# Mutating a minibinder against an alkylhydroperoxidase

The target is an alkylhydroperoxidase from Pseudomonadota.

Target sequence: MTPRMTDHFKRIGSAFNGLVTFETELRKGPLDHALLHLIKLRASQINGCAFCIQMHVAEALKDGESHLRLHMVAAWRDSSLFTVRERAALAWTEALTTVAAAHPTDADWDDVSAVFTADELAFLTFAIGGINLWNRTQIAFAVAHGLDLPAERPHAA

Starting minibinder: DDDDDFSVDVVQKIIDENPDSDPEDIFKKLKKKFGDKISFFLLMLILQMYFDDEDDKKKIFDFIFKI

The predicted pose of the binder on its target:
Amino acid sequence: MTPRMTDHFKRIGSAFNGLVTFETELRKGPLDHALLHLIKLRASQINGCAFCIQMHVAEALKDGESHLRLHMVAAWRDSSLFTVRERAALAWTEALTTVAAAHPTDADWDDVSAVFTADELAFLTFAIGGINLWNRTQIAFAVAHGLDLPAERPHAA
Amino acid sequence: DDDDDFSVDVVQKIIDENPDSDPEDIFKKLKKKFGDKISFFLLMLILQMYFDDEDDKKKIFDFIFKI
Repeated sequence: MTPRMTDHFKRIGSAFNGLVTFETELRKGPLDHALLHLIKLRASQINGCAFCIQMHVAEALKDGESHLRLHMVAAWRDSSLFTVRERAALAWTEALTTVAAAHPTDADWDDVSAVFTADELAFLTFAIGGINLWNRTQIAFAVAHGLDLPAERPHAA
Repeated sequence: DDDDDFSVDVVQKIIDENPDSDPEDIFKKLKKKFGDKISFFLLMLILQMYFDDEDDKKKIFDFIFKI
């Protein structure tokens, strides 16, 4: 794949510095990093950002996340591998990633606010906004995530 | 103190001072400079700005999941 632009973060100068500070401050917040990895992966799957999926999977694995849980994020509603807190965060992530199709309902809010404190909800909501920003910029500029696949795949031994 | 703050200008300086370094070497320099202030995801976003040819993409891919 050929990217449409590769210097886009440099071009926005100090605005990019502000985005990095924003992410750094969110990581210091009340939400555990394992939870943040899951919501970022889910938003990236919904938006179809291959670079973002690859990096959030890699980061989660480096922090000790299981391969099975990462594969199950796309089917979290049907999986027993996620806590009540994780399920609430994933539901809120989906609602806020698909806002153009439908706004979150009062029921969506009631469900997430029963599990998270006000501070946690603010951090969660801004983290969801942040990953959607990164998804959009990577997709817009067609940023490559890795090597092209070979023309023919090797057979398993 | 102000060396702890992230800046695109600091990143550009590190890149300019190391024109023959591969992506992993630059990643390590940025990680040393910024420490825990910048996530792996953000470091990889930065690397994509400076390392976009096929050899560099291969090196990035090989090191992402390196154990």

Every structure and binding effect described here is computed rather than measured.

## Step 1: S39T

What does S39T do by adding a methyl group to a binder loop?

Prediction: Affinity is essentially unchanged, and the starting design remains the baseline. Ser39 rests against target Arg27, whereas threonine only grazes Arg27 and Glu59. Binder Gln48 gains a hydrogen bond to the backbone of target Ala144, without net benefit.

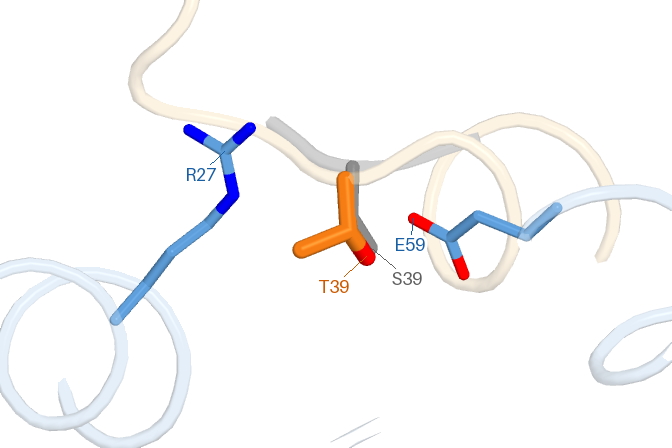
S39T beside target Arg27 and Glu59, with the old side chain gray, the new one orange and target residues blue. Each close-up shows one of several predicted models, with close polar atoms joined by dashes; the discussion ignores those that don't recur across predictions.

## Step 2: F41L/L42Y

How does F41L/L42Y fare in the binder's third helix?

Prediction: The pair is expected to hurt and is dropped. Phe41 fits among target Phe51, Cys52, Met55, His56 and Trp134; the smaller leucine retains packing only with Phe51 and Met55. Binder Tyr42 hydrogen-bonds to target Glu23 but gives up Val20. Lost nonpolar packing may outweigh the polar gains.

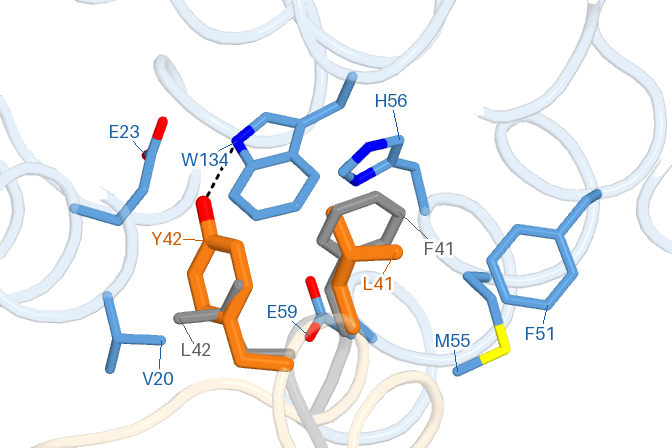
F41L/L42Y with target Val20, Glu23, Phe51, Met55 and Trp134.

## Step 3: I38R/M44L/M49Q/K57A

What follows from I38R/M44L/M49Q/K57A, spread over a loop and the third and fourth helices?

Prediction: Computed affinity decreases, so the baseline stands. Binder Ile38, Met44 and Met49 originally meet target Val20, Met55 and Phe9, respectively, while binder Lys57 is peripheral. Arginine and glutamine may suit those greasy partners poorly, but the variant cannot be placed reliably.

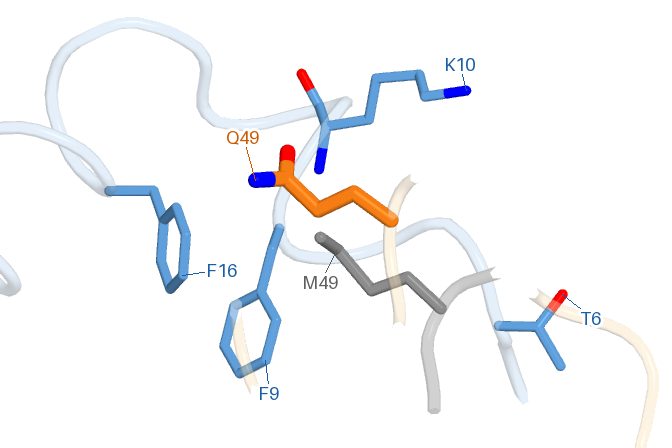
M49Q with target Thr6, Phe9, Lys10 and Phe16.

## Step 4: F65L

What happens when F65L removes a ring from the fourth helix?

Prediction: The design ties with the baseline, which is retained. Phe65 lies against target Gln54, Ala58 and Leu61, while leucine finds no lasting partner. Binder Ile67 picks up target Lys62, possibly compensating.

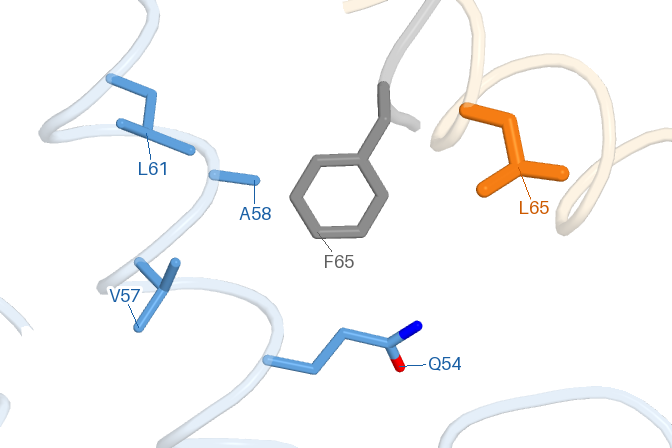
F65L with target Gln54, Ala58 and Leu61.

## Step 5: F41N/K57G

How do the third and fourth helices take F41N/K57G?

Prediction: This is a predicted loss and is discarded. No dependable bound structure emerges. Small, polar asparagine probably cannot replace the ring between target Phe51 and Trp134, though glycine could also loosen the binder's fourth helix.

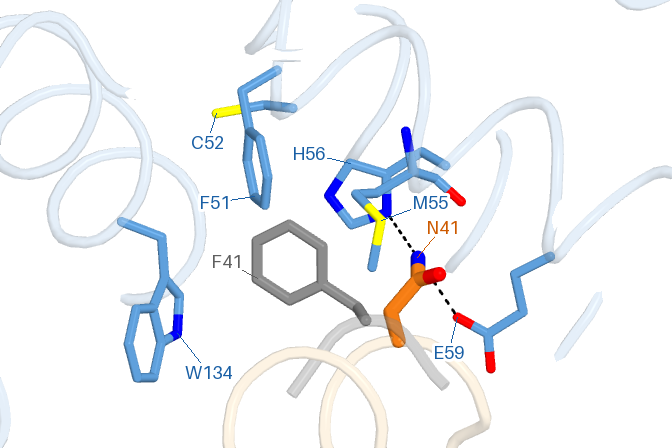
F41N with target Phe51, Cys52, Met55, His56 and Trp134.

## Step 6: I38L/Q48A/Y50L/K58L

What comes of I38L/Q48A/Y50L/K58L, which introduces only aliphatic side chains?

Prediction: The variant is inferior by the score and is set aside. In the third helix, Ala48 loses the glutamine's hydrogen bond to target Gln138 and its packing with Phe51 and Val143. The new leucines skim the target at most, so they seem to offer little in return.

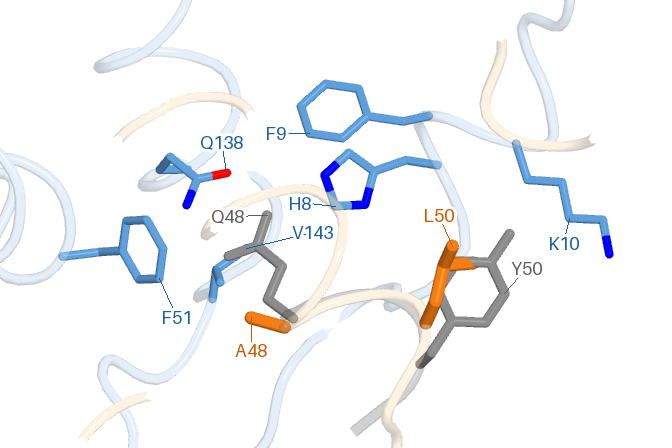
Q48A/Y50L with target Lys10, Phe51, Gln138 and Val143.

## Step 7: S39I/E54Q/F61I/F65M

Does S39I/E54Q/F61I/F65M, mostly in the fourth helix, make a difference?

Prediction: Modelled affinity holds level, and nothing is adopted. Gln54 removes a binder negative charge near target Asp148, and binder Ile39 keeps target Arg27. Binder Ile61 adds target Gly146 to Leu147, while binder Met65 retains only target Ala58. These shifts may cancel out.

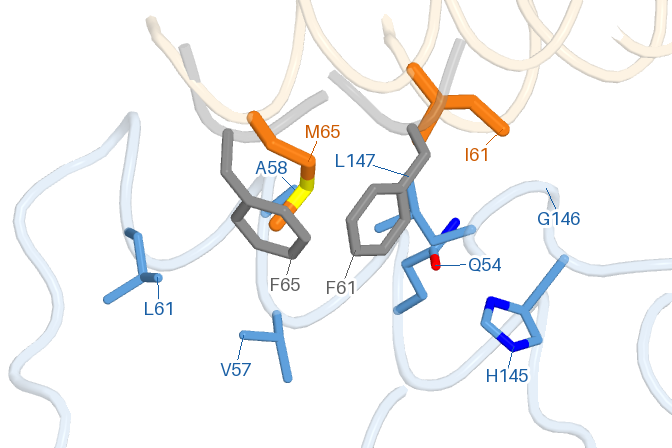
F61I/F65M with target Gln54, Ala58, Gly146 and Leu147.

## Step 8: M49Y

What is the effect of M49Y, which puts an aromatic ring on the third helix?

Prediction: Predicted affinity increases, making this the new baseline. Methionine packs only against target Phe9; tyrosine reaches Phe9, Lys10 and Phe16. Its broad ring plausibly covers the aromatic patch and the lysine's carbon chain more fully. The binder's N-terminal loop also shifts: Asp5 forms a salt bridge with target Lys28, and binder Phe6 trades target Phe16 and Asn17 for Thr24.

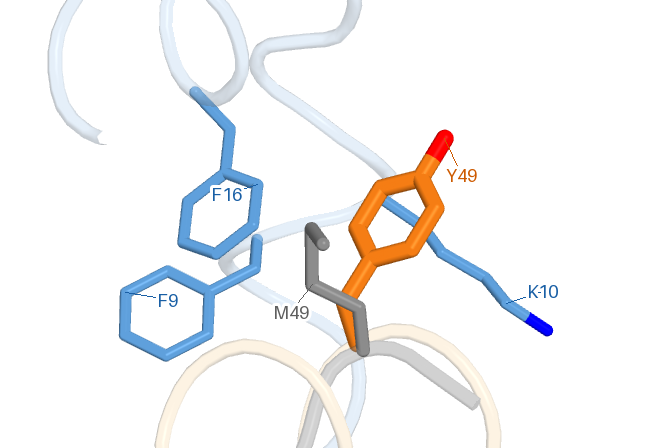
M49Y with target Phe9, Lys10 and Phe16, the old binder overlaid on the new pose.

## Step 9: S39V/F41M

How does S39V/F41M play out around the start of the third helix?

Prediction: A large loss is expected, and both mutations are dropped. Binder Ser39 makes only glancing contact, whereas Phe41 fills the pocket beside target His56 and Trp134. Flexible methionine may be a poor substitute for a flat ring, but the new pose is too uncertain to confirm this.

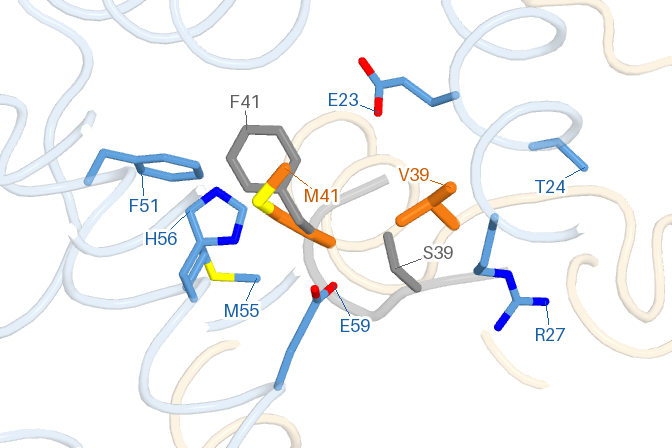
S39V/F41M with target Arg27, Phe51, Met55, His56 and Glu59.

## Step 10: D5N/F6Q/I46M/F65A

What does D5N/F6Q/I46M/F65A do to a design altered at both ends and in the third helix?

Prediction: Modelled affinity decreases, leaving the baseline in place. Neutral Asn5 loses the salt bridge to target Lys28, and binder Gln6 leaves target Val20 and Thr24. Binder Ala65 keeps target Leu147 but not Gln54 or Ala58. Binder Met46 adds target Phe16, apparently too little to compensate.

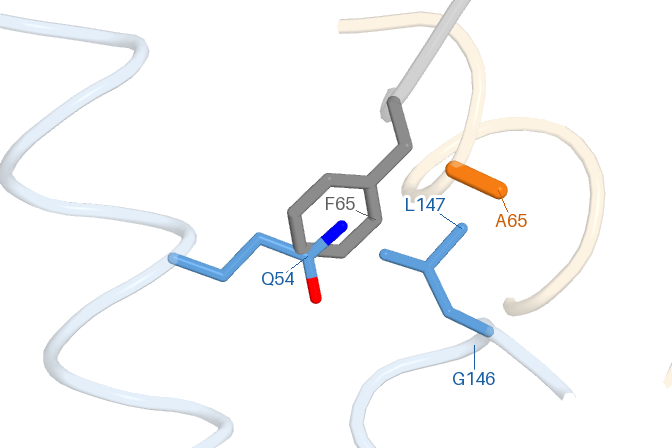
F65A with target Gln54, Gly146 and Leu147, the old binder overlaid on the new pose.

## Step 11: F40L/L42M

Where does F40L/L42M, a nonpolar exchange in the third helix, leave the design?

Prediction: It scores about the same and is not carried forward. Leu40 trades target Lys62 for Met55 while keeping its backbone hydrogen bond to target Glu59. Binder Met42 adds target Trp134 to Val20 and Glu23, without a clear payoff here.

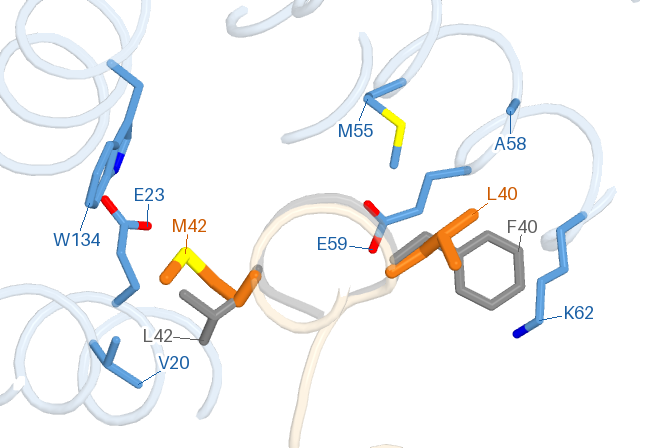
F40L/L42M with target Val20, Glu23, Met55, Glu59 and Trp134.

## Step 12: I15V/F40L/K58E/F61I

What results from I15V/F40L/K58E/F61I, across the first, third and fourth helices?

Prediction: The set is expected to help and becomes the baseline. Leu40 packs against target Met55, Ala58 and Glu59, and binder Ile61 settles on target Ala144 and Gly146. Binder Asp52 newly engages target Thr6 and Asp7. However, binder Glu58 forfeits a salt bridge to target Asp148, and binder Val15 has no stable target contact. No single mutation can take the credit.

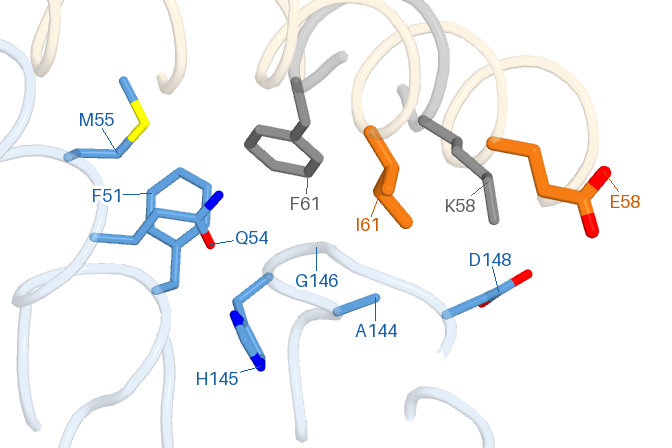
K58E/F61I with target Phe51, Ala144, Gly146 and Asp148.

## Step 13: I38S/D62Y

How does the design respond to I38S/D62Y, in a loop and the fourth helix?

Prediction: Computed affinity decreases sharply, so neither stays. Ser38 makes a backbone hydrogen bond with target Arg27, which isoleucine only brushes, and binder Tyr62 gains target Leu147. Meanwhile, binder Leu40 loses target Met55 and Ala58. These contacts do not readily explain so large a drop.

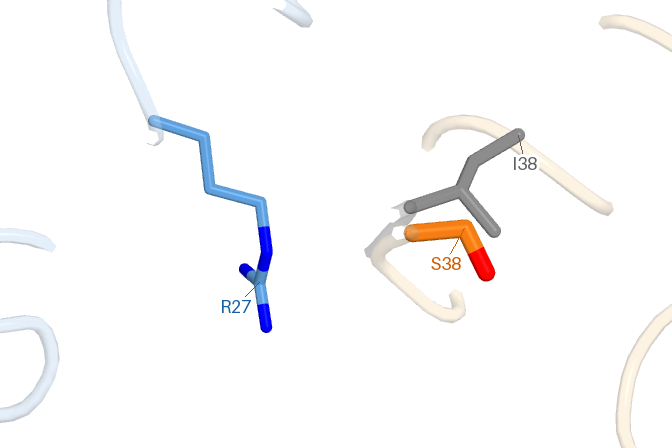
I38S beside target Arg27.

## Step 14: D36K/I38Y/F41M/L45M

What about D36K/I38Y/F41M/L45M, in the third helix and the loop before it?

Prediction: The design is far inferior by the score and is rejected. Met41 keeps target Trp134 but loses Phe51, Cys52, Met55 and His56. Binder Met45 moves from target Phe9 toward Leu19 and Val20, while binder Lys36 and Tyr38 lie by target Lys62 instead of Arg27. This suggests that the segment sits differently, leaving the aromatic pocket underfilled.

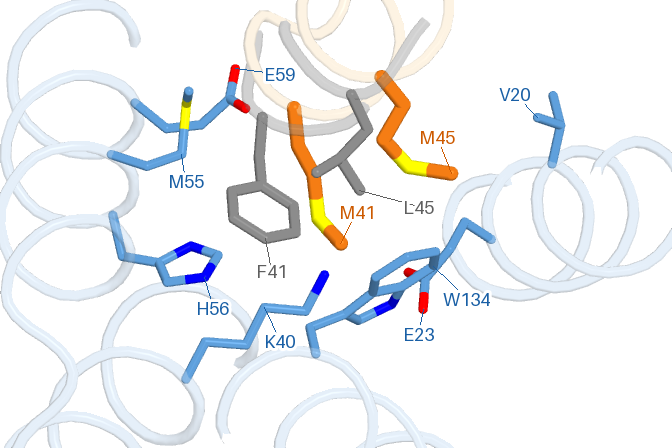
F41M/L45M with target Val20, Glu23, Met55, His56 and Trp134.

## Step 15: I61K/F65L

What happens when I61K/F65L adds positive charge to the fourth helix?

Prediction: No appreciable change is expected, and the baseline holds. Lys61 gains a salt bridge with target Asp148 but leaves Gly146; binder Leu65 covers target Gly146 and Leu147. The charge pair may barely repay the cost of shedding water.

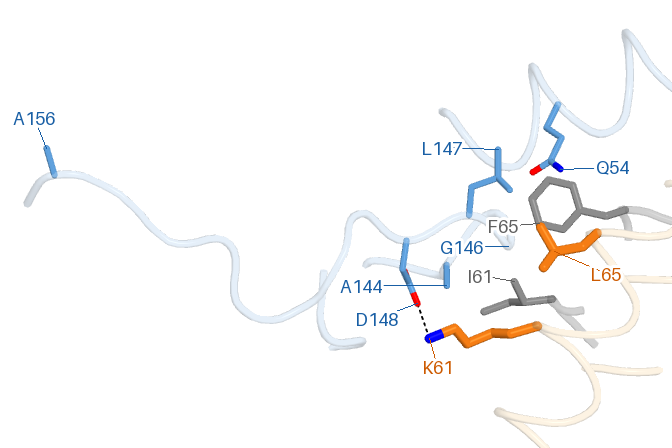
I61K/F65L with target Ala144, Gly146, Leu147 and Asp148.

## Step 16: D5E

Does lengthening an acid in the N-terminal loop with D5E matter?

Prediction: The effect is neutral, so Asp5 stays. Either acid forms the salt bridge with target Lys28. Glutamate also avoids the like charge of target Glu25, to no evident advantage.

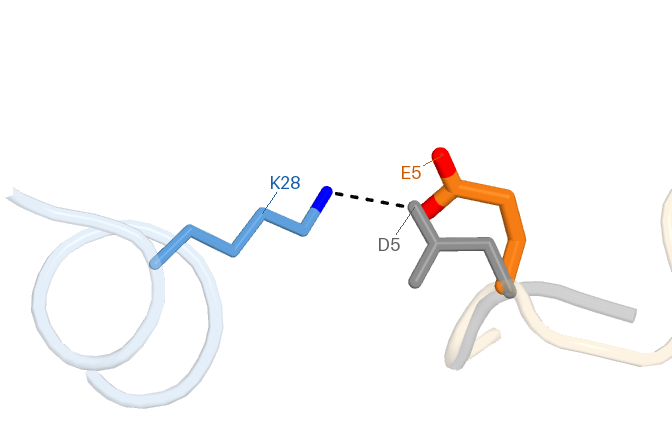
D5E beside target Lys28.

## Step 17: L42M/K57Q

How does L42M/K57Q, in the third and fourth helices, compare with the baseline?

Prediction: It is superior by the score, and both mutations are kept. The longer Met42 reaches target Trp134 while holding Val20 and Glu23, and binder Leu45 gains target Phe51. Binder Gln57 touches target Thr6 as lysine does. Methionine often pairs well with aromatic rings, but the tie in step 11 suggests that context or K57Q matters too.

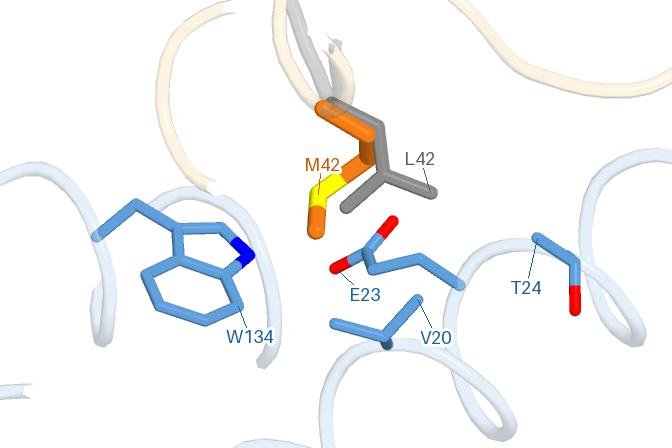
L42M with target Val20, Glu23, Thr24 and Trp134.

## Step 18: D52T/F65L

What does D52T/F65L do in the fourth helix and the loop leading to it?

Prediction: A predicted gain makes this the baseline. Thr52 preserves the backbone hydrogen bond to target Thr6 and the packing on Asp7. It gives up a salt bridge with target Lys10 but removes a negative charge beside Asp7. Binder Leu65 keeps only target Leu147. Relieved repulsion is a plausible cause, since F65L alone is neutral in step 4, albeit on another baseline.

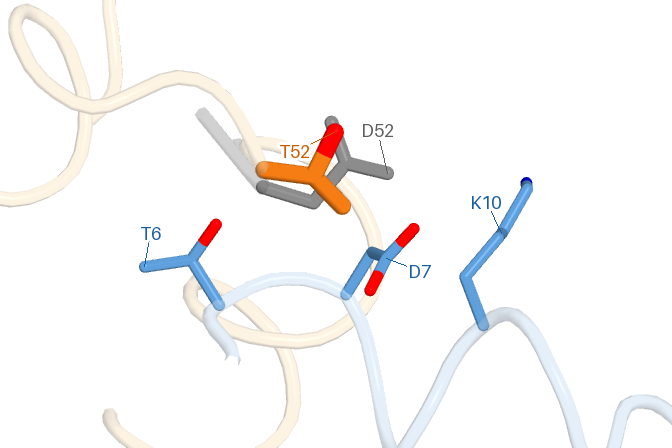
D52T with target Thr6, Asp7 and Lys10.

## Step 19: I38A/S39T

How does I38A/S39T fare in the loop before the third helix?

Prediction: It is expected to hurt badly and is discarded. Ala38 loses the isoleucine's packing on target Thr24, although binder Thr39 presses closer to target Arg27 and Glu59. Binder Leu45 and Ile46 lose target Phe51 and Val20, respectively. Since S39T is neutral in step 1, Ile38 may help seat the helix.

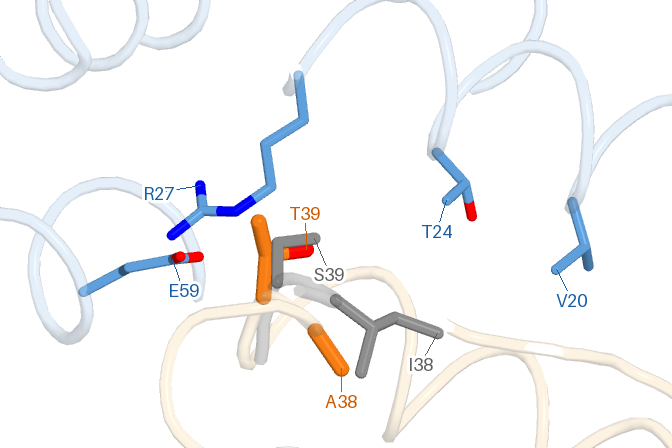
I38A/S39T with target Val20, Thr24, Arg27 and Glu59.

## The resulting design

The best design comes from step 18 and carries I15V/F40L/L42M/M49Y/D52T/K57Q/K58E/F61I/F65L. It is far superior to the start by the score, and its interface is modelled with confidence.

Final sequence: DDDDDFSVDVVQKIVDENPDSDPEDIFKKLKKKFGDKISLFMLMLILQYYFTDEDDQEKIIDFILKI

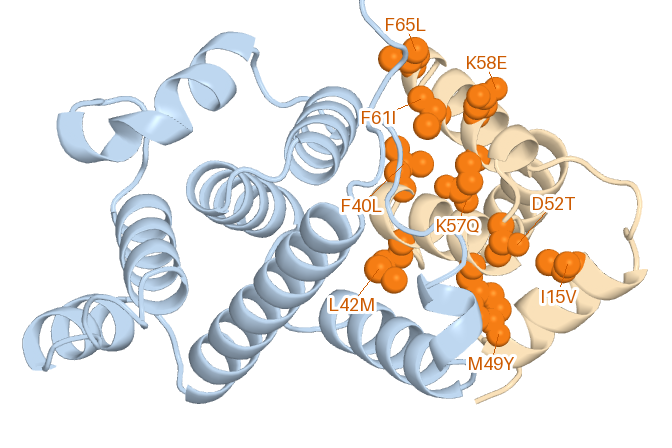
The final complex, with the target pale blue, the binder pale orange and side chains that differ from the start as orange spheres.

## What does this target want from a binder?

The predictions favor a largely hydrophobic third helix. Binder Phe41 fills the pocket of target Phe51, Cys52, Met55, His56 and Trp134, flanked by the binder's nonpolar Leu40, Met42 and Leu45. Binder Tyr49, the only predicted gain from a lone mutation, spreads its ring over target Phe9, Lys10 and Phe16.

Around this core, the favored binder has an acid at position 5 facing target Lys28, a neutral residue at 52 beside target Asp7, and aliphatic side chains at 61 and 65 along the target's Ala144 to Leu147 loop, where several substitutions are tolerated.

The predictions argue against replacing binder Phe41 or Ile38: every variant that does so fares worse, though each carries other mutations too. They also caution against trading nonpolar packing for an extra hydrogen bond or salt bridge.